Researcher: The target is a helicase-associated domain-containing protein from Bacillota.

Target sequence: MSYNRAKPSNEPQSAEKLTAELQKCVELQEVMKGVNAHWRKTGACMGAPGITEAQAAKLDEKIRTTSRSWERQPFSSYDLTNNNSQIKRLEQKLSEASRGFAGWEFAGGHAEVNTEMNRLQLFFDERPNEQQRAVLKAGGFKWAPSQDAWQRQLTDNAIYSAGRIDFIKPSDGKTVREHQPNVPARDGGAR

Starting nanobody, numbered sequentially along its chain: QVQLQESGGGLVQPGGSLRLSCAASGSVSSKYILGWYRQAPGKQRELVAAIFSDGYKVYADSVKGRFTISRDNAKNTVYLQMNSLKPEDTAVYYCTALRLKVLAIYWGQGTQVTVSS

Modelled complex:
Amino acid sequence: MSYNRAKPSNEPQSAEKLTAELQKCVELQEVMKGVNAHWRKTGACMGAPGITEAQAAKLDEKIRTTSRSWERQPFSSYDLTNNNSQIKRLEQKLSEASRGFAGWEFAGGHAEVNTEMNRLQLFFDERPNEQQRAVLKAGGFKWAPSQDAWQRQLTDNAIYSAGRIDFIKPSDGKTVREHQPNVPARDGGAR
Amino acid sequence: QVQLQESGGGLVQPGGSLRLSCAASGSVSSKYILGWYRQAPGKQRELVAAIFSDGYKVYADSVKGRFTISRDNAKNTVYLQMNSLKPEDTAVYYCTALRLKVLAIYWGQGTQVTVSS
């Protein structure tokens, strides 16, 4: 995990770190709700699920010494709402970061990742023939006249589908999948 | 309510391989983010790998190229194929299932992996 190891000063957080933080925030939400529920039932944080005795004692002391009537439970509605907002923000960052895809060169054209449109685009030097167009359509690609390209939404399935189309295979002898920057071994099936 | 049970851990020599399995008692269909965490003694729990509902996979830098996460929705099972194991991989490995729509996370009991000659 590394922030700021990339050459640009504004490299986004890694998908691994974002995923770990997202799960941590979801755990926190579950704990806060459970502690609040336990407190409503028993009047104390001690014994609540998901926290240590030391943490429970600290929360009980905090409640005992606070004068704010609207925060009678261990975790306020603001605590819960702020954490939900962070979860949504992390989900958005993960969506943006998870699209680490790369294009490739093939005989008669190239594939390009258009991050602005979230599309995998195929550009051909010459119009594909009718048989090739049928194969592209079967692979989920649609002709986009405004882009002068065949395209589909950029997903793992788009990469998988492109890898099954022989006439766009990379010219360098690698597979489409080997061109991708995040290439763990794929399990044995298409989604 | 989802219950998770890991299996496949054990003792293996450096350079060896293990395949961990995590069976779910409830449906963990495509609505869940499935993952593997590990915790070595005296260390904090760390994410090893996760697989998202759309098939997107995430790995810790220390395991990229060596570990592979996969899922079989028909069997409600997630797998971790661990190749080229190192002593630093020694830990208890935990399976997780996260459902964001309802903000719920489930943990397995853990399975020990020990890499030692």

Modeller: All structures and effects on binding here are computed predictions, not measurements.

Researcher: The first trial gives the binder F52D and L103H. What happens?

Modeller: A large predicted loss. Originally, binder Phe52 rests against target Thr19 and Leu94, and binder Leu103 against target Val26 and Ile87. The variant cannot be placed reliably, but polar replacements plausibly give up hydrophobic contact. The starting sequence remains the working design.

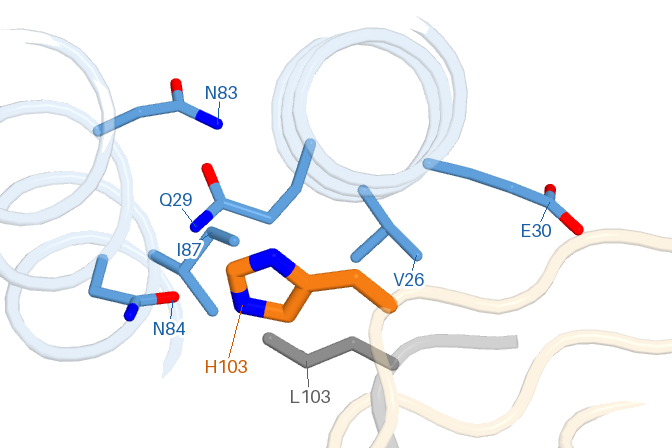
L103H overlaid on the earlier pose near target Val26, Asn84 and Ile87, with the old side chain gray, the new one orange and target residues blue. Each close-up shows one of several predicted models, with close polar atoms joined by dashes; the description keeps to bonds found in a majority of the models.

Researcher: What about F52Y with V58W?

Modeller: This also brings a large predicted loss, with no dependable pose. Tyrosine adds a hydroxyl near target Leu94, while tryptophan replaces a small valine against target Ala15 and Glu16. Crowding at either site could be responsible.

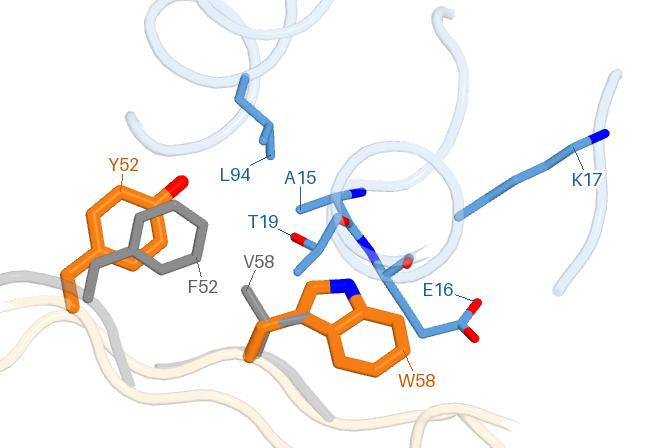
F52Y and V58W overlaid on the earlier pose, with target Ala15, Glu16, Thr19 and Leu94.

Researcher: And F52L with L103Q?

Modeller: A predicted gain, so both enter the working design. Binder Leu52, in CDR2, keeps the hydrophobic contact with target Leu94 but eases away from Thr19. In CDR3, Gln103 trades nonpolar packing for a hydrogen bond to target Asn84. Binder Tyr56 also loses contact with target Ala15. The new bond may help, though neither replacement is tested alone.

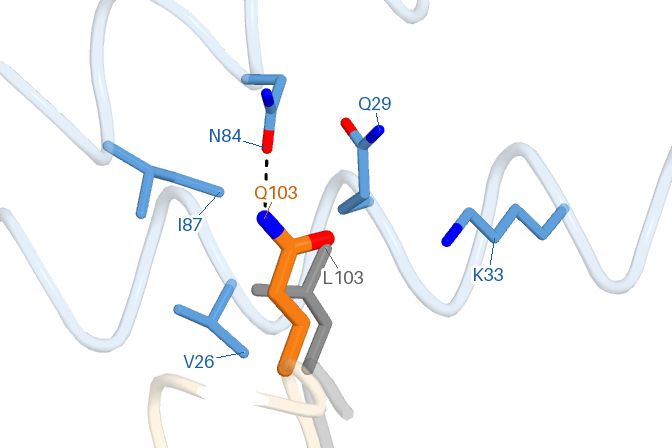
L103Q among target Val26, Lys33, Asn84 and Ile87.

Researcher: How do Y56L and L100W fare?

Modeller: They produce a large predicted loss and are dropped. Binder Leu56 still meets target Ser98, and Trp100 keeps target Glu91 while exchanging Leu22 for Leu94. Binder Asp54 even gains a hydrogen bond to target Ser98, and binder Leu98 reaches target Leu22. These contacts do not explain the loss.

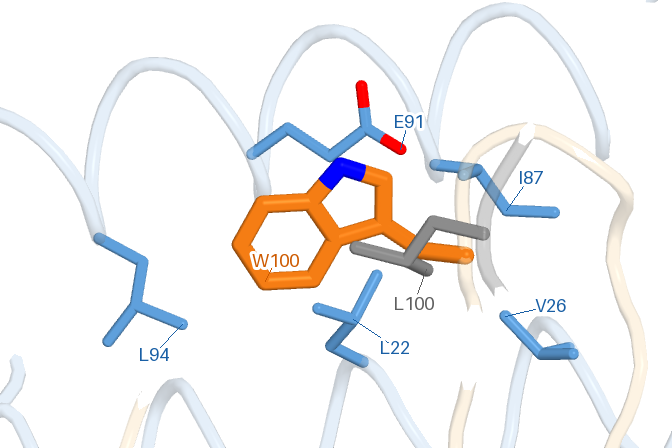
L100W beside target Leu22, Glu91 and Leu94.

Researcher: What follows from I33G and Y59H?

Modeller: The predicted loss is large, and the binder's placement becomes uncertain. Its Ile33, in CDR1, only grazes target Thr19, Leu22 and Leu94, as its Tyr59 does target Glu16. With so little direct contact at stake, the cost may lie in support for the binder's own structure.

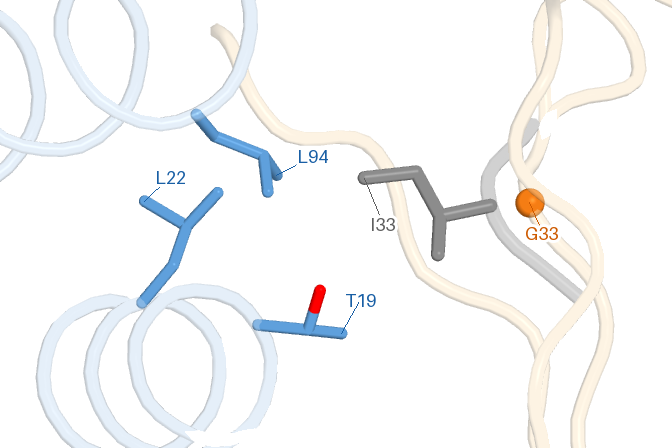
I33G overlaid on the earlier pose near target Thr19, Leu22 and Leu94.

Researcher: What do V58P and L100V do?

Modeller: They give a predicted gain, and both carry forward. Binder Pro58 retains target Ala15 and Glu16, and Val100 retains target Leu22 and Glu91. The pose shifts: binder Tyr56 recovers target Ala15, while binder Asp54 and Gln103 gain hydrogen bonds to target Ser98 and Lys33, respectively. The compact side chains may let the binder settle better against the helices.

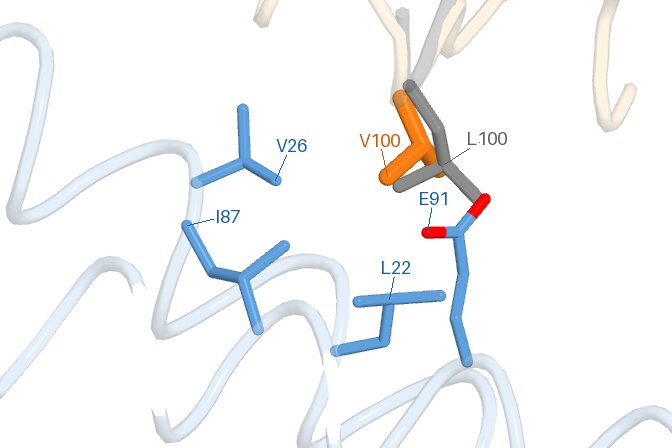
L100V with target Leu22, Val26, Ile87 and Glu91.

Researcher: How about Y56F and A104K?

Modeller: The prediction is essentially unchanged, so neither is kept. Despite a shifted pose, binder Phe56 lies against target Ala15 and Ser98 as tyrosine does, suggesting the hydroxyl is dispensable. Binder Ala104 only skims target Val26 and Glu30; lysine there forms a salt bridge to Glu30, with no net benefit for the pair.

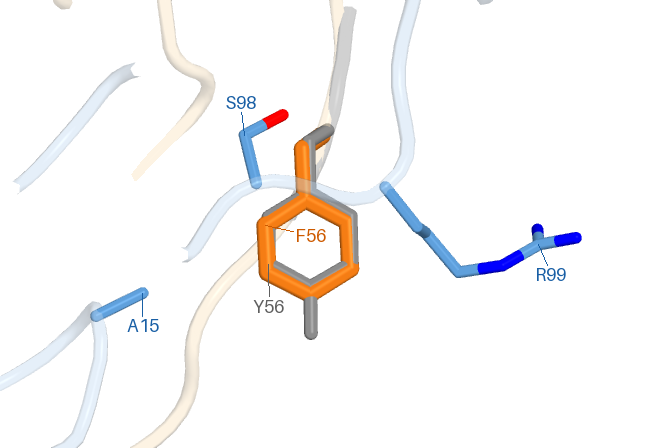
Y56F near target Ala15, Ser98 and Arg99, with the old binder overlaid on the new pose.

Researcher: And I33V together with V100W?

Modeller: A large predicted loss, without a trustworthy pose. Binder Val100 fits against target Leu22 and Glu91, where tryptophan may be too bulky, consistent with its earlier trial. Shortening binder Ile33 could also contribute.

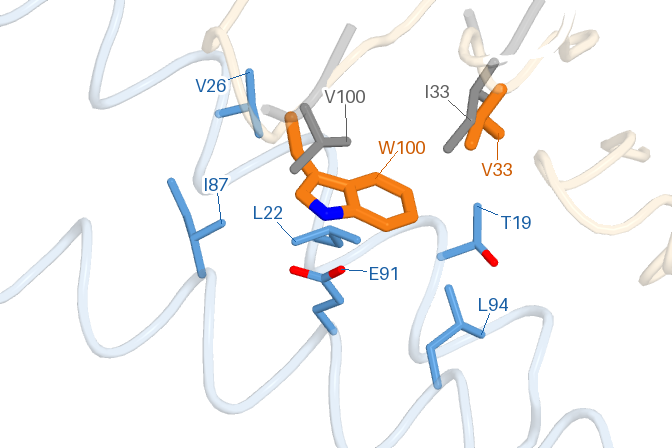
V100W and I33V with target Thr19, Leu22, Glu91 and Leu94.

Researcher: What happens with D54R and A104K?

Modeller: No appreciable predicted change, and the working design stands. As the pose shifts, binder position 54 gives up its hydrogen bond to target Ser98; the longer arginine reaches target Ala102 and Pro181 and bonds to the Gln180 backbone. These contacts may simply offset one another. Binder Lys104 makes no salt bridge this time.

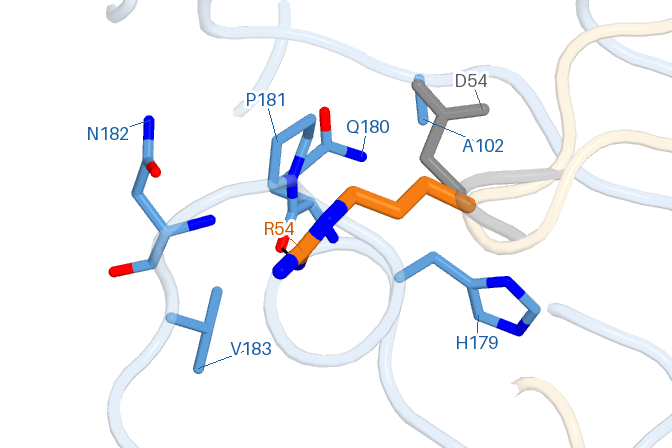
D54R near target Ala102, Gln180 and Pro181, with the old binder overlaid on the new pose.

Researcher: And if A104K accompanies I105L?

Modeller: The prediction again stays level, so the pair is set aside. Binder Lys104 only brushes target Val26 and Glu30. Leucine preserves isoleucine's packing against target Gln23 and Glu27, but the shifted pose lacks the hydrogen bonds from that position's backbone to target Glu30 and from binder Trp107 to target Glu27. The contacts leave unclear why this costs so little.

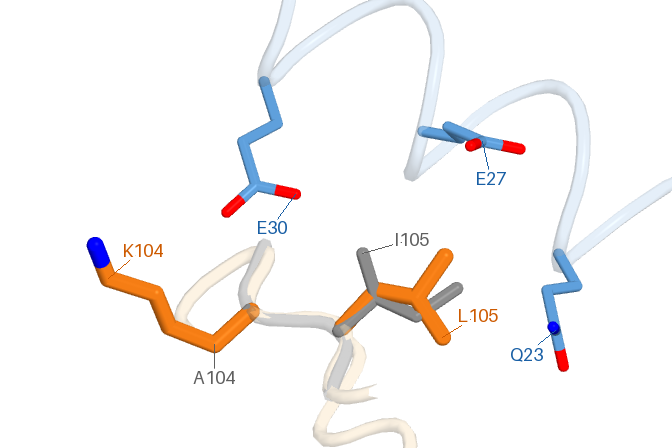
I105L and A104K near target Gln23, Glu27 and Glu30, with the old binder overlaid on the new pose.

Researcher: What comes of A50S and L98K?

Modeller: A large loss is predicted, with no reliable placement. Binder Leu98 nestles against target Leu22, Gln23 and Val26, so lysine would probably bury a charge on a largely nonpolar patch. Binder Ala50 has only marginal contact with target Thr19, but its replacement may matter too.

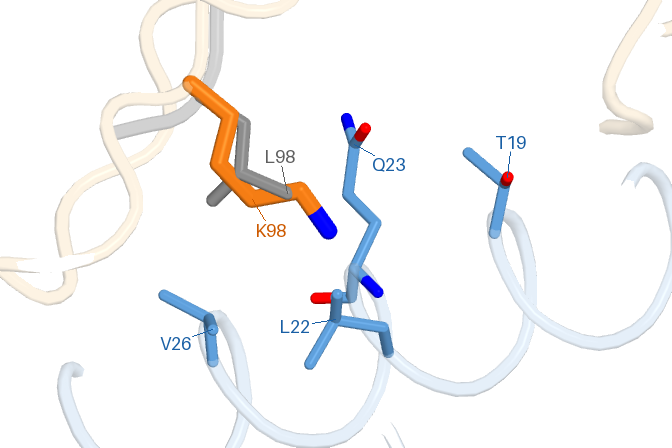
L98K overlaid on the earlier pose beside target Leu22, Gln23 and Val26.

Researcher: How does V100Y with Q103V compare?

Modeller: It suffers a large predicted loss and yields no dependable structure. Valine's side chain cannot make binder Gln103's hydrogen bonds to target Lys33 and Asn84, and tyrosine puts another large ring at binder position 100. Either could account for it.

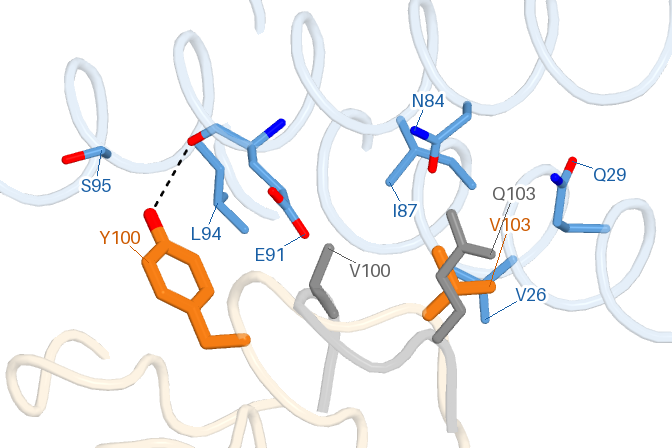
Q103V and V100Y among target Val26, Asn84, Ile87 and Glu91.

Researcher: What about I33S and T96P?

Modeller: Another large predicted loss, with the pose unresolved. Both original residues touch the target lightly, binder Thr96 at target Gln23. Proline may distort the strand leading into CDR3, while serine removes hydrophobic bulk from binder position 33.

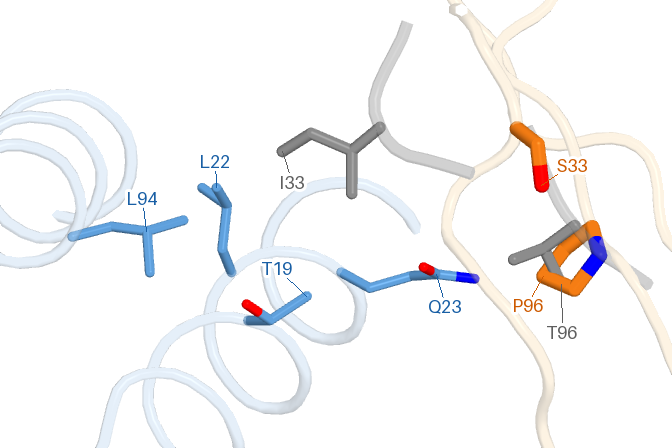
I33S and T96P overlaid on the earlier pose, with target Thr19, Leu22, Gln23 and Leu94.

Researcher: And D54N with I105L?

Modeller: This pair brings a predicted gain and joins the working design. The pose shifts, and binder Asn54 merely skirts target Ser98 and Pro181, without aspartate's hydrogen bond. Binder Leu105 keeps both the packing against target Gln23 and Glu27 and the backbone bond to Glu30, while binder Trp107 loses its bond to target Glu27. The contacts do not account for the gain. Removing aspartate's charge might help, but no trial isolates it.

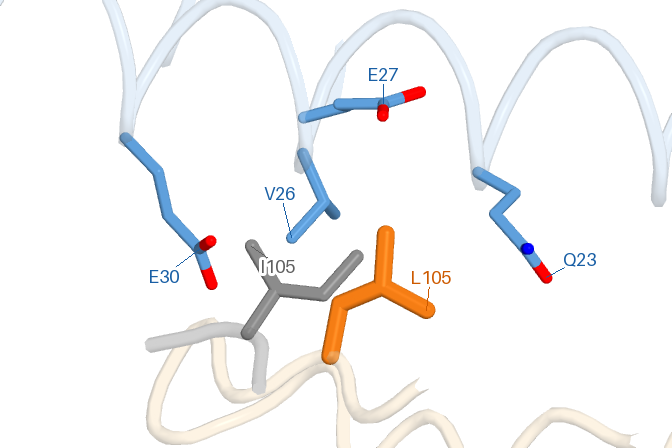
I105L beside target Gln23, Val26, Glu27 and Glu30.

Researcher: What do T96M and L98T give?

Modeller: A large predicted loss, so neither stays. No reliable pose emerges. The smaller, more polar threonine may cover target Gln23 and Val26 less well than binder Leu98, and methionine may crowd the space near target Gln23.

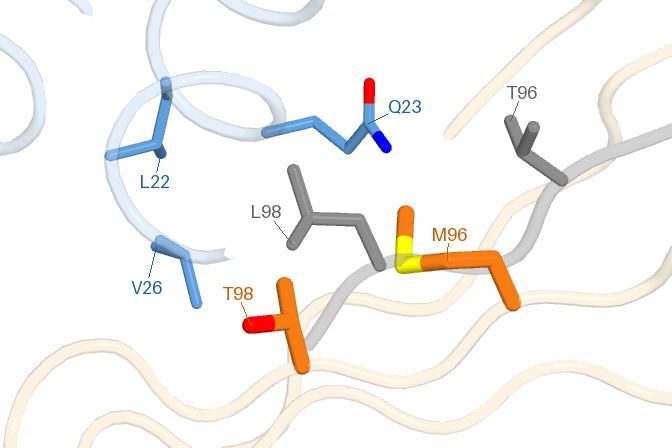
L98T and T96M with target Leu22, Gln23 and Val26.

Researcher: Which design is best overall?

Modeller: The one carrying F52L, D54N, V58P, L100V, L103Q and I105L. It shows a large predicted gain over the start, with moderate confidence in its modelled interface.

Final sequence: QVQLQESGGGLVQPGGSLRLSCAASGSVSSKYILGWYRQAPGKQRELVAAILSNGYKPYADSVKGRFTISRDNAKNTVYLQMNSLKPEDTAVYYCTALRVKVQALYWGQGTQVTVSS

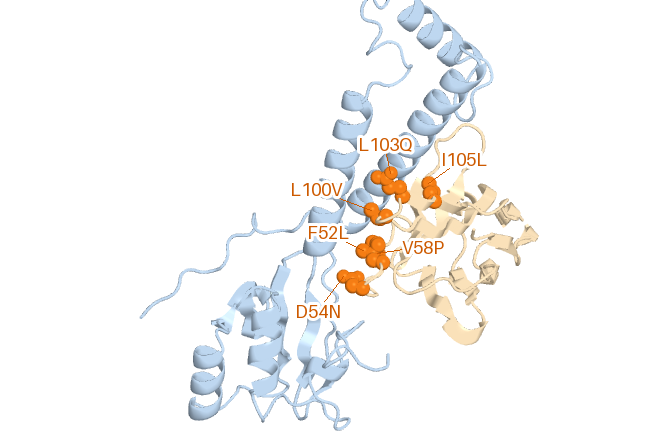
The whole final complex, with the target pale blue, the binder pale orange and side chains that differ from the start as orange spheres.

Researcher: What does this target want from a binder?

Modeller: The predictions favor modestly sized nonpolar side chains against its helices. Naming the binder residue first, Leu52 meets Thr19 and Leu94; Pro58 meets Ala15 and Glu16; Leu98 meets Gln23 and Val26; Val100 meets Leu22 and Glu91; and Leu105 meets Gln23 and Glu27. An aromatic ring at binder position 56 covers target Ala15 and Ser98. Neutral amides appear to suit binder positions 54 and 103, the latter bonding to target Asn84.

The binder's framework contributes too, though these positions go untested: Tyr37 hydrogen-bonds to target Gln23, Arg45 forms a salt bridge with target Glu27, and Leu47 covers target Glu16, Thr19 and Ala20.

In the binder, the predictions disfavor large aromatics at 100, polar or charged residues at 98, aspartate or tyrosine at 52, shrinking Ile33, and proline or methionine at 96. Lysine at 104 offers no evident benefit. Because every trial pairs two replacements, each of these preferences remains an inference.